Designing a minibinder for a Cytophaga ATP-binding protein

The target is an ATP-binding protein from Cytophaga, possibly a single domain of it.

Target sequence: MNNKIKIVRDPQNLKAVRDFVSTTLQGMSIPDPEINMMVLAVDEVCANRMLHNPLDPQDKNNNNIELEINNNNHLTFLIRDTGDLYDINKHEEPDIHKLIAEKRKGGIGLMLVKKIMDSIEISRSEPYTVLLLHKTLKLV

Starting binder: MLIPKLLSSEEFLDFKLIMRLIVAGEVYGMSAPEYREFFSELKEYVKDHFEKDSEARQEVLEFLDEMEKEALEEAQ

Computed backbone of the complex, before any changes:
């Protein structure tokens, strides 16, 4: 059915992202525990993109995040926006004070995403930054 | 159960923080006694900040029980 969503890069829209991921993955017969983890990962990535790429009121056409979900025996989340490139594959040391301080802003240090996903790829395809999150699902 | 759908936006932010702390603890390499204390504190936080007797609170507490079990098995 519909495997794509486009939302404005505003934290108030993160609930729509979470609902979209949940509904889409339920439609793919993915078990609830797996869906819970996927929602966490995608929410964290989207929140991170929103935090580091604030809305530009002067450029309304470039204030969106696009999310596409595919499952061909490998679950893939494609997330793209027109913000800056950031290498999320770099190793980050735990910093509990920083995690607490950033509680409400979303993901500084994307270690949760790295734990949940099998791999994360980031690239630039002008004018977009493109993130690909990959997860191999266990057989049912 | 789809835990994220049960949570208010405020509760979801707390849930996500809890998950970040769990992952940070795994990277740090906690001992079994440290894990027990760590998860005890997380459960108390959930009890204090999630709506009493809600399905959301119960599901998150059950989820934390499972995460603790897995962490203790790996810590050996």
């Amino acid at each position: 059915m519909n495997n794509k969503i486009k939302i404005v890069r505003d934290p108030q829209n993160l609930k729509a992202v979470r609902d979209f991921v949940s509904t889409t993955l339920q439609g793919m017969s993915i078990p609830d525990p797996e869906i819970n983890m996927m929602v966490l990962a995608v929410d964290e990535v989207c929140a991170n993109r929103m935090l580091h790429n604030p809305l530009d009121p002067q450029d309304k056409n470039n204030n969106n995040i696009e999310l596409e979900i595919n499952n061909n025996n490998h679950l893939t989340f494609l997330i793209r926006d027109t913000g800056d490139l950031y290498d999320i594959n770099k190793h980050e040391e735990p910093d509990i004070h920083k995690l607490i301080a950033e509680k409400r802003k979303g993901g500084i240090g994307l270690m949760l995403v790295k734990k949940i996903m099998d791999s994360i790829e980031i690239s630039r395809s002008e004018p977009y930054t493109v993130l690909l999150l990959h997860k191999t699902l266990k057989l049912v | 159960m789809l835990i994220p759908k049960l949570l208010s936006s405020e509760e979801f932010l707390d849930f996500k923080l809890i998950m970040r702390l769990i992952v940070a603890g795994e990277v740090y390499g906690m001992s079994a006694p440290e894990y027990r204390e760590f998860f005890s504190e997380l459960k108390e936080y959930v009890k204090d900040h999630f709506e009493k007797d809600s399905e959301a609170r119960q599901e998150v507490l059950e989820f934390l029980d499972e995460m603790e079990k897995e962490a203790l098995e790996e810590a050996q």

Every structure and outcome here is a computer prediction, and none has been measured.

1. The parent, meaning the best design so far, is the starting binder. Its Glu10 forms a salt bridge with target Arg104, while Met30 has no stable contact. What do E10S and M30L do together?

Prediction: Computed binding drops sharply, and no reliable binding mode emerges. Losing the salt bridge may matter, but the edits cannot be separated. The parent stays.

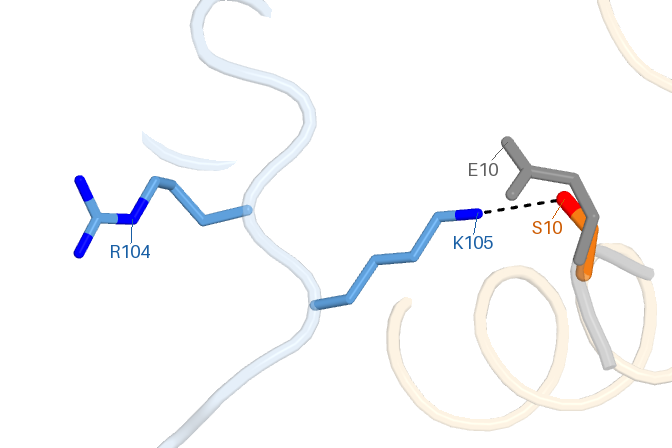
E10S beside target Arg104 and Lys105, with the old side chain gray, the new one orange and target residues blue. Here and below, any dashes link polar atoms that lie close in one sampled model; the description keeps to bonds found in a majority of the models.

2. Binder Met19 rests against target Leu40 and Leu112. Can histidine take its place in M19H?

Prediction: Predicted affinity decreases, and the binder's placement becomes uncertain. A polar ring may suit these leucines less well than flexible methionine, at least in this parent. The edit is dropped.

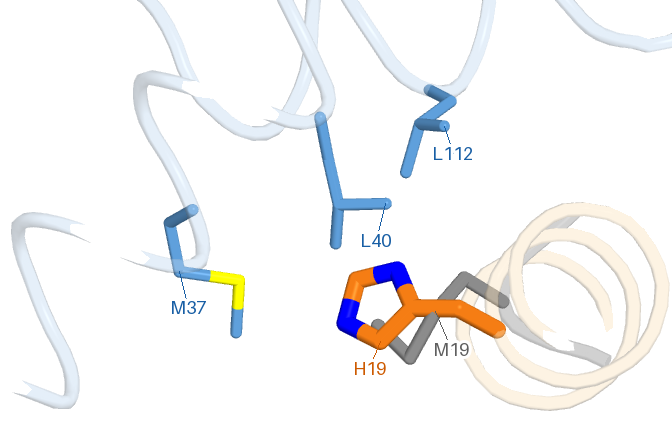
M19H with target Met37, Leu40 and Leu112.

3. In the binder's opening loop, Leu2 touches target Gln26, Asp32 and Ile35. What follows from L2P?

Prediction: Computed binding goes down. Pro2 finds no lasting partner and the binder shifts. Binder Met1 and Ile3 lose their backbone hydrogen bonds, though Pro4 gains one to target Asn36. Proline probably restricts the loop and lacks leucine's reach, and it is not kept.

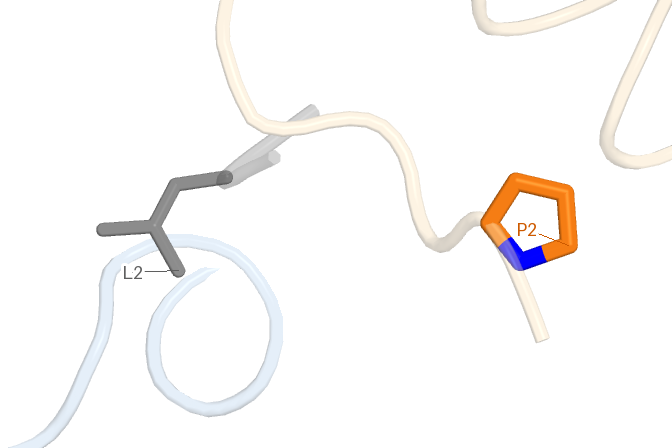
L2P, with the old binder overlaid on the new pose.

4. Phe38, in the binder's second helix, has no consistent target contact. Does F38L matter?

Prediction: Predicted affinity decreases greatly, with no dependable placement, so the parent stands. Interface contacts do not explain this; the ring may support the binder's own fold.

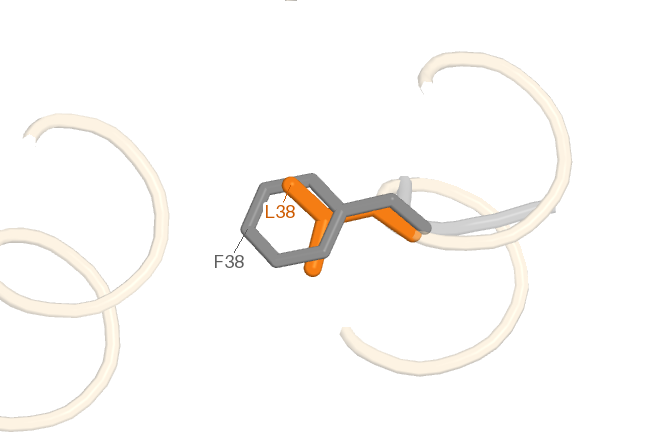
F38L, with no target residue near enough to draw.

5. Phe15, in the binder's first helix, lies against target Leu40. What does adding a hydroxyl through F15Y do?

Prediction: Computed binding goes up, and this mutant becomes the parent. Tyr15 keeps the Leu40 contact and shows no new one, leaving the gain unexplained.

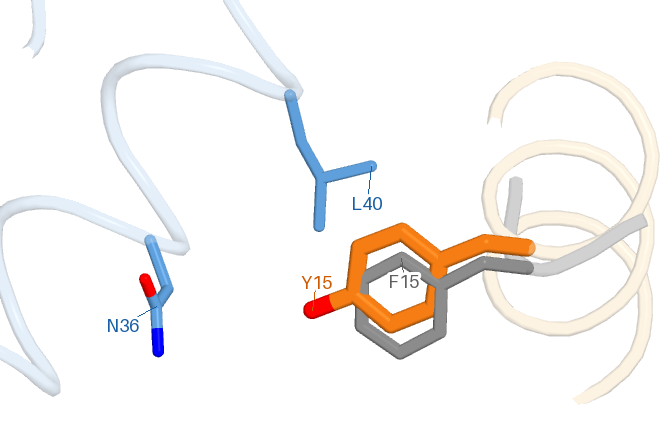
F15Y with target Asn36 and Leu40.

6. Binder Leu2 still touches target Gln26, Asp32 and Ile35, Met19 meets target Leu40 and Leu112, and Phe63 has no regular contact in this parent. How do L2P, M19H and F63E fare together?

Prediction: There is a large decrease in predicted affinity, and the mutant is discarded. His19 holds both leucines and adds target Met37, which Glu63 only grazes. Pro2 again loses its grip, the binder shifts and Met1 loses its backbone hydrogen bonds, making the loop a plausible culprit.

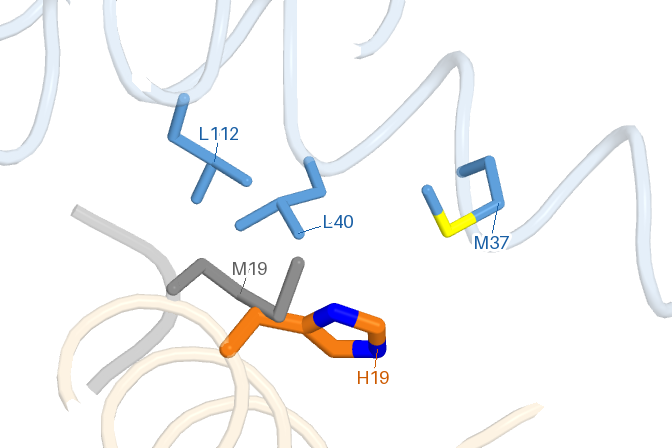
M19H with target Met37, Leu40 and Leu112.

7. Binder Leu13 just brushes target Lys105, and Phe63 remains unengaged. Binder Arg20 pairs with target Glu44, hydrogen-bonds to the Lys105 backbone and touches Ile108 and Leu112. What comes of L13E, R20M and F63E?

Prediction: Predicted affinity increases, and all three edits are carried forward. Glu13 forms a salt bridge with Lys105, despite lying near the like-charged target Asp43. Met20 nestles among target Glu44, Lys105, Ile108, Gly109 and Leu112, while Glu63 makes no stable contact. The new charge pair and nonpolar packing may outweigh arginine's lost bonds, though no edit is isolated.

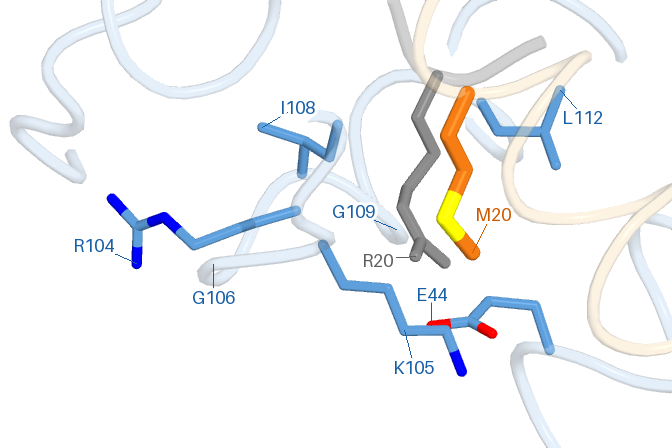
R20M with target residues including Glu44, Lys105, Ile108 and Leu112.

8. Binder Glu13 pairs with target Lys105 near Asp43, Leu21 contacts target Leu99 and Ile100, and Glu41 skims target Lys103. Where do E13R, L21Q and E41R lead?

Prediction: Down goes computed binding, and the parent is retained. Arg13 has no regular partner, Gln21 keeps only Ile100, and Arg41 just reaches target His97. Added positive charge probably sits poorly near these lysines, and glutamine offers less nonpolar surface.

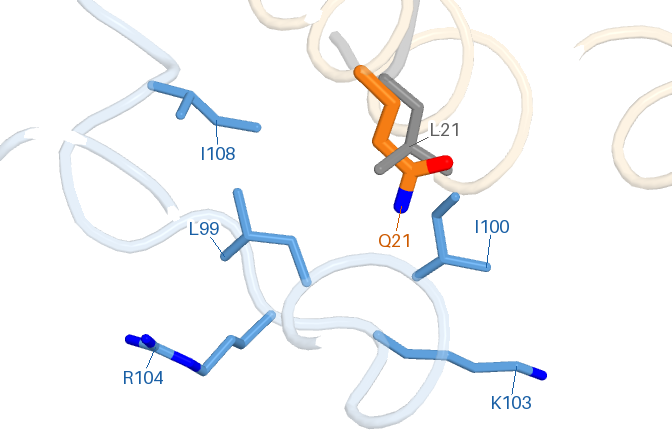
L21Q with target residues including Leu99, Ile100 and Lys103.

9. Binder Pro4 sits against target Asn36 and Val39, and Met19 against target Leu40 and Leu112. What happens with P4V and M19H?

Prediction: Computed binding rises, giving a new parent with both edits. Val4 keeps proline's contacts and adds a backbone hydrogen bond to Asn36, while binder Met1 loses its own to that residue. His19 touches target Met37 and Leu40. Valine's free backbone NH may help, but although M19H alone did poorly earlier, the parent has since changed, so credit is uncertain.

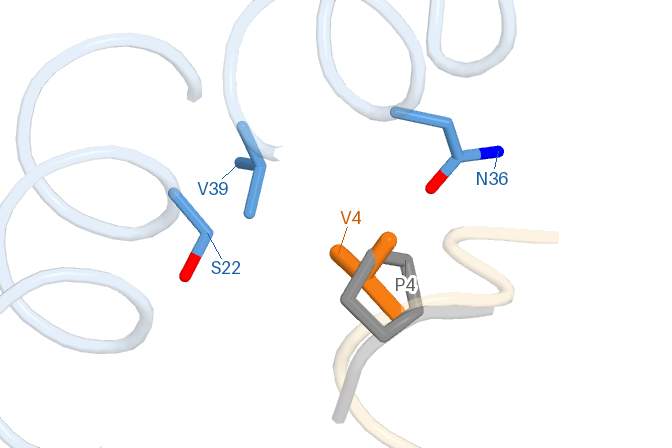
P4V with target Ser22, Asn36 and Val39.

10. Binder Lys16 lies along target Leu40 and forms salt bridges with Asp43 and Glu44, close to the like-charged Lys105. Binder Leu21 touches target Ile100 and Lys103. What is the effect of K16L with L21P?

Prediction: Predicted affinity decreases steeply, and no trustworthy complex appears. Leucine cannot pair with the acids, and proline probably disrupts the helix. Neither edit is kept.

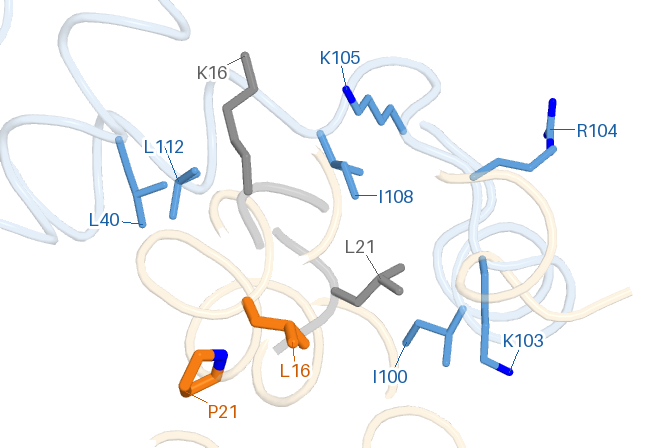
K16L and L21P with target residues including Leu40, Ile100 and Lys103.

11. Binder Leu2 contacts target Gln26, Asp32 and Ile35, Lys16 pairs with target Asp43 and Glu44, and Glu41 now pairs with target Lys103. How does the binder respond to L2K, K16E and E41R?

Prediction: Computed binding goes far down, leaving the binder without a credible position. Both charge reversals would turn attraction into repulsion, though their shares are unknown. The parent remains.

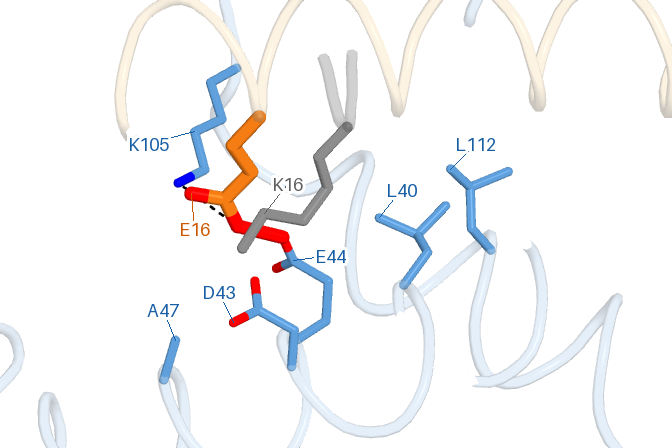
K16E with target residues including Asp43, Glu44 and Lys105.

12. Binder Lys16 meets target Leu40, Asp43 and Glu44. Does K16R, which preserves the charge, change anything?

Prediction: Predicted affinity decreases by a wide margin, so lysine stays. Arg16 keeps those contacts, salt bridges included, but binder Met20, Ala24 and Val27 lose target Lys105, Ile100 and Ile96, respectively. The bulkier tip may unsettle packing farther along the helix.

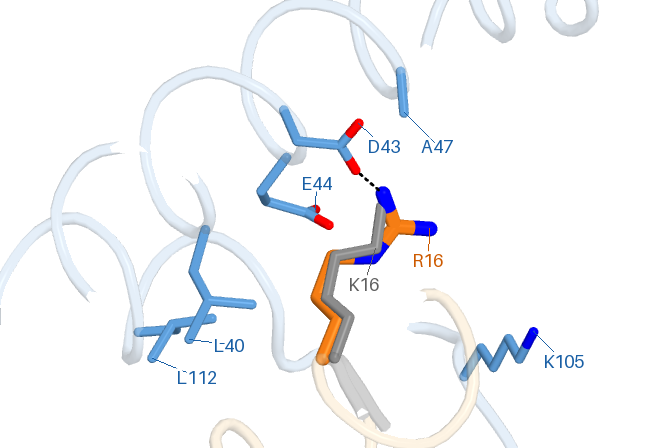
K16R with target residues including Leu40, Asp43 and Glu44.

13. Binder Phe12 lies among target Arg18, Val39, Leu40 and Asp43, and Ala24 touches target Ile100. What do the larger side chains of F12W and A24V bring?

Prediction: Computed binding falls heavily, and both edits are dropped. Trp12 adds a hydrogen bond to Asp43, and Val24 trades Ile100 for target Ile96, Ile108 and Met111. However, binder Ser9 loses its bond to Arg18, and Lys16 and Leu17 lose packing with target Glu44 and Arg104. Extra bulk at either site may prevent the helix from seating closely.

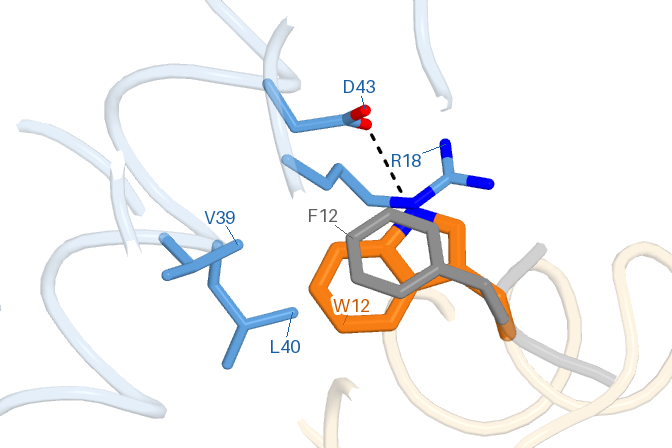
F12W with target Arg18, Val39, Leu40 and Asp43.

14. Binder Lys5 touches target Ser22 and hydrogen-bonds to Thr23, while Ser9 hydrogen-bonds to target Arg18. What about K5D with S9D?

Prediction: Predicted affinity is essentially unchanged, and the parent is kept. Asp9 forms a salt bridge with Arg18, while Asp5 bonds to Ser22 but sits near the like-charged target Asp19. Gains and losses may cancel.

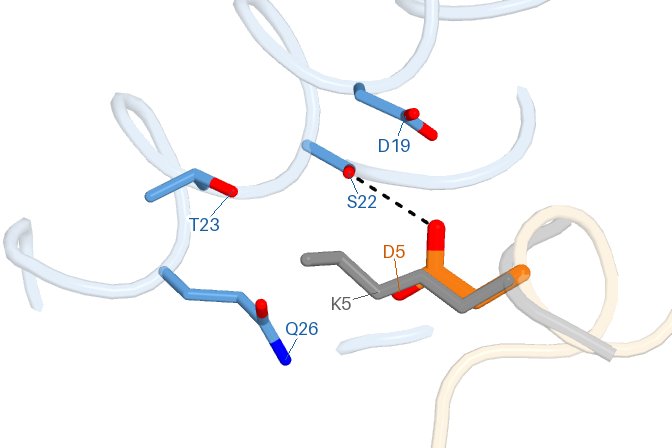
K5D with target Asp19, Ser22, Thr23 and Gln26.

15. Binder Leu21 reaches target Ile100 and Lys103. How does the shorter side chain of L21V compare?

Prediction: Computed binding goes down, so leucine stays. Val21 touches only Ile100, and binder Leu17 loses target Arg104 and Lys105. Valine probably lacks the reach, and it is also less suited to a helix.

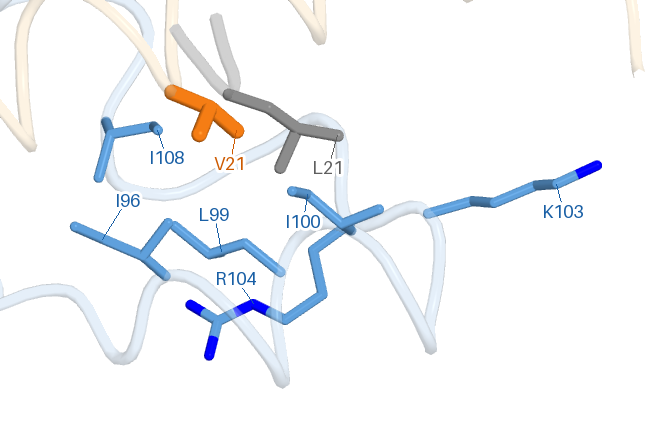
L21V with target residues including Ile100, Lys103 and Arg104.

16. Binder Leu2 meets target Gln26, Asp32 and Ile35; Leu17 lines the target loop from Lys103 to Lys105; and Val27 touches target Ile96 and Met111. What results from L2R, L17Y and V27L?

Prediction: Predicted affinity decreases, and the mutant is set aside. Arg2 adds a salt bridge with Asp32 and hydrogen bonds to target Ser22 and Gln26, while Tyr17 bonds to the backbone of target Leu99 and Arg104. Yet Leu27 loses Ile96, binder Lys5 loses its contacts, and binder Glu13 no longer pairs with Lys105. The new bonds may not repay those they displace.

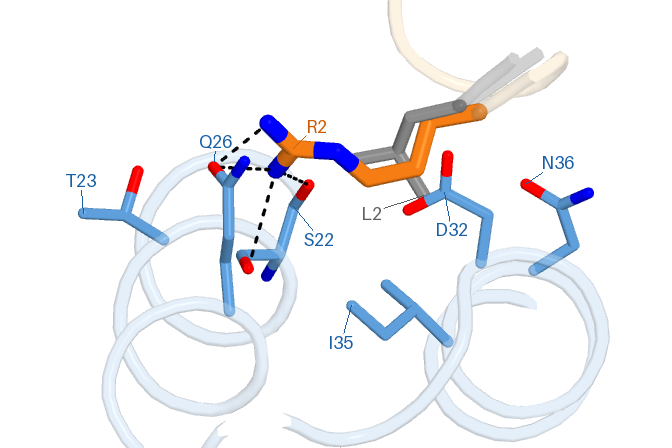
L2R with target residues including Ser22, Gln26 and Asp32.

17. Binder Val4 touches target Asn36 and Val39, with a backbone hydrogen bond to Asn36, and Ala24 rests on target Ile100. How do V4A and A24Q turn out?

Prediction: Computed binding goes down markedly, and neither edit is kept. Ala4 retains the hydrogen bond but loses packing against Asn36. Gln24 only grazes target Ile96, Leu99 and Ile108, and binder Phe38 loses Ile100. Alanine may be too small at one site, or glutamine too large and polar at the other.

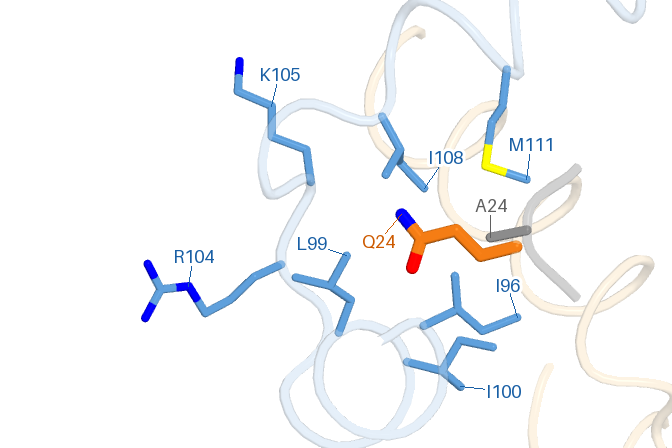
A24Q with target residues including Ile96, Leu99, Ile100 and Ile108.

The best design is mutant 9, carrying P4V, L13E, F15Y, M19H, R20M and F63E. Its predicted affinity is far above that of the starting binder, and its interface is modelled with confidence.

Final binder: MLIVKLLSSEEFEDYKLIHMLIVAGEVYGMSAPEYREFFSELKEYVKDHFEKDSEARQEVLEELDEMEKEALEEAQ

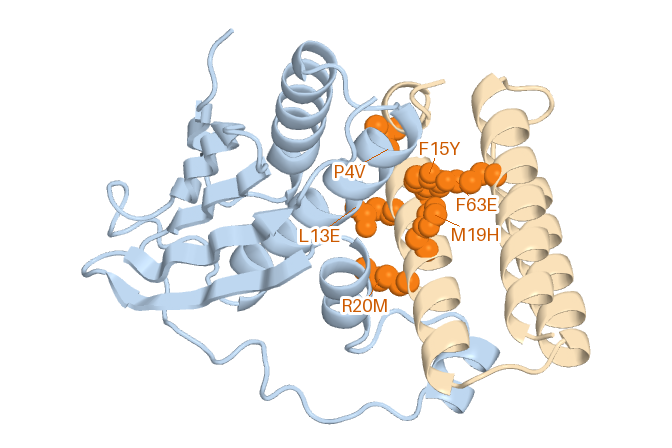
The final complex, with the target pale blue, the binder pale orange and side chains that differ from the start as orange spheres.

The predictions favor a binder that grips this target with its opening loop and first helix. In the loop, they favor Leu2 against target Gln26, Asp32 and Ile35, and backbone hydrogen bonds from Ile3 and Val4 to target Asn36. Along the helix, they favor aromatic Phe12 and Tyr15 around target Leu40, Met20 against target Ile108 and Leu112, full-length Leu21 at target Ile100, and a small residue at position 24. Charges should complement the target: binder Lys16 faces Asp43 and Glu44, while binder Glu13, Glu26 and Glu41 face Lys105, Lys115 and Lys103.

The predictions argue against proline at binder position 2, shortening Leu21, replacing Lys16 even with arginine, and swapping Phe38 for leucine. They also caution against reversing paired charges or adding bulk at positions 12 and 24, although that evidence comes from combined edits. Extra contacts at one residue are a poor guide when others loosen in exchange.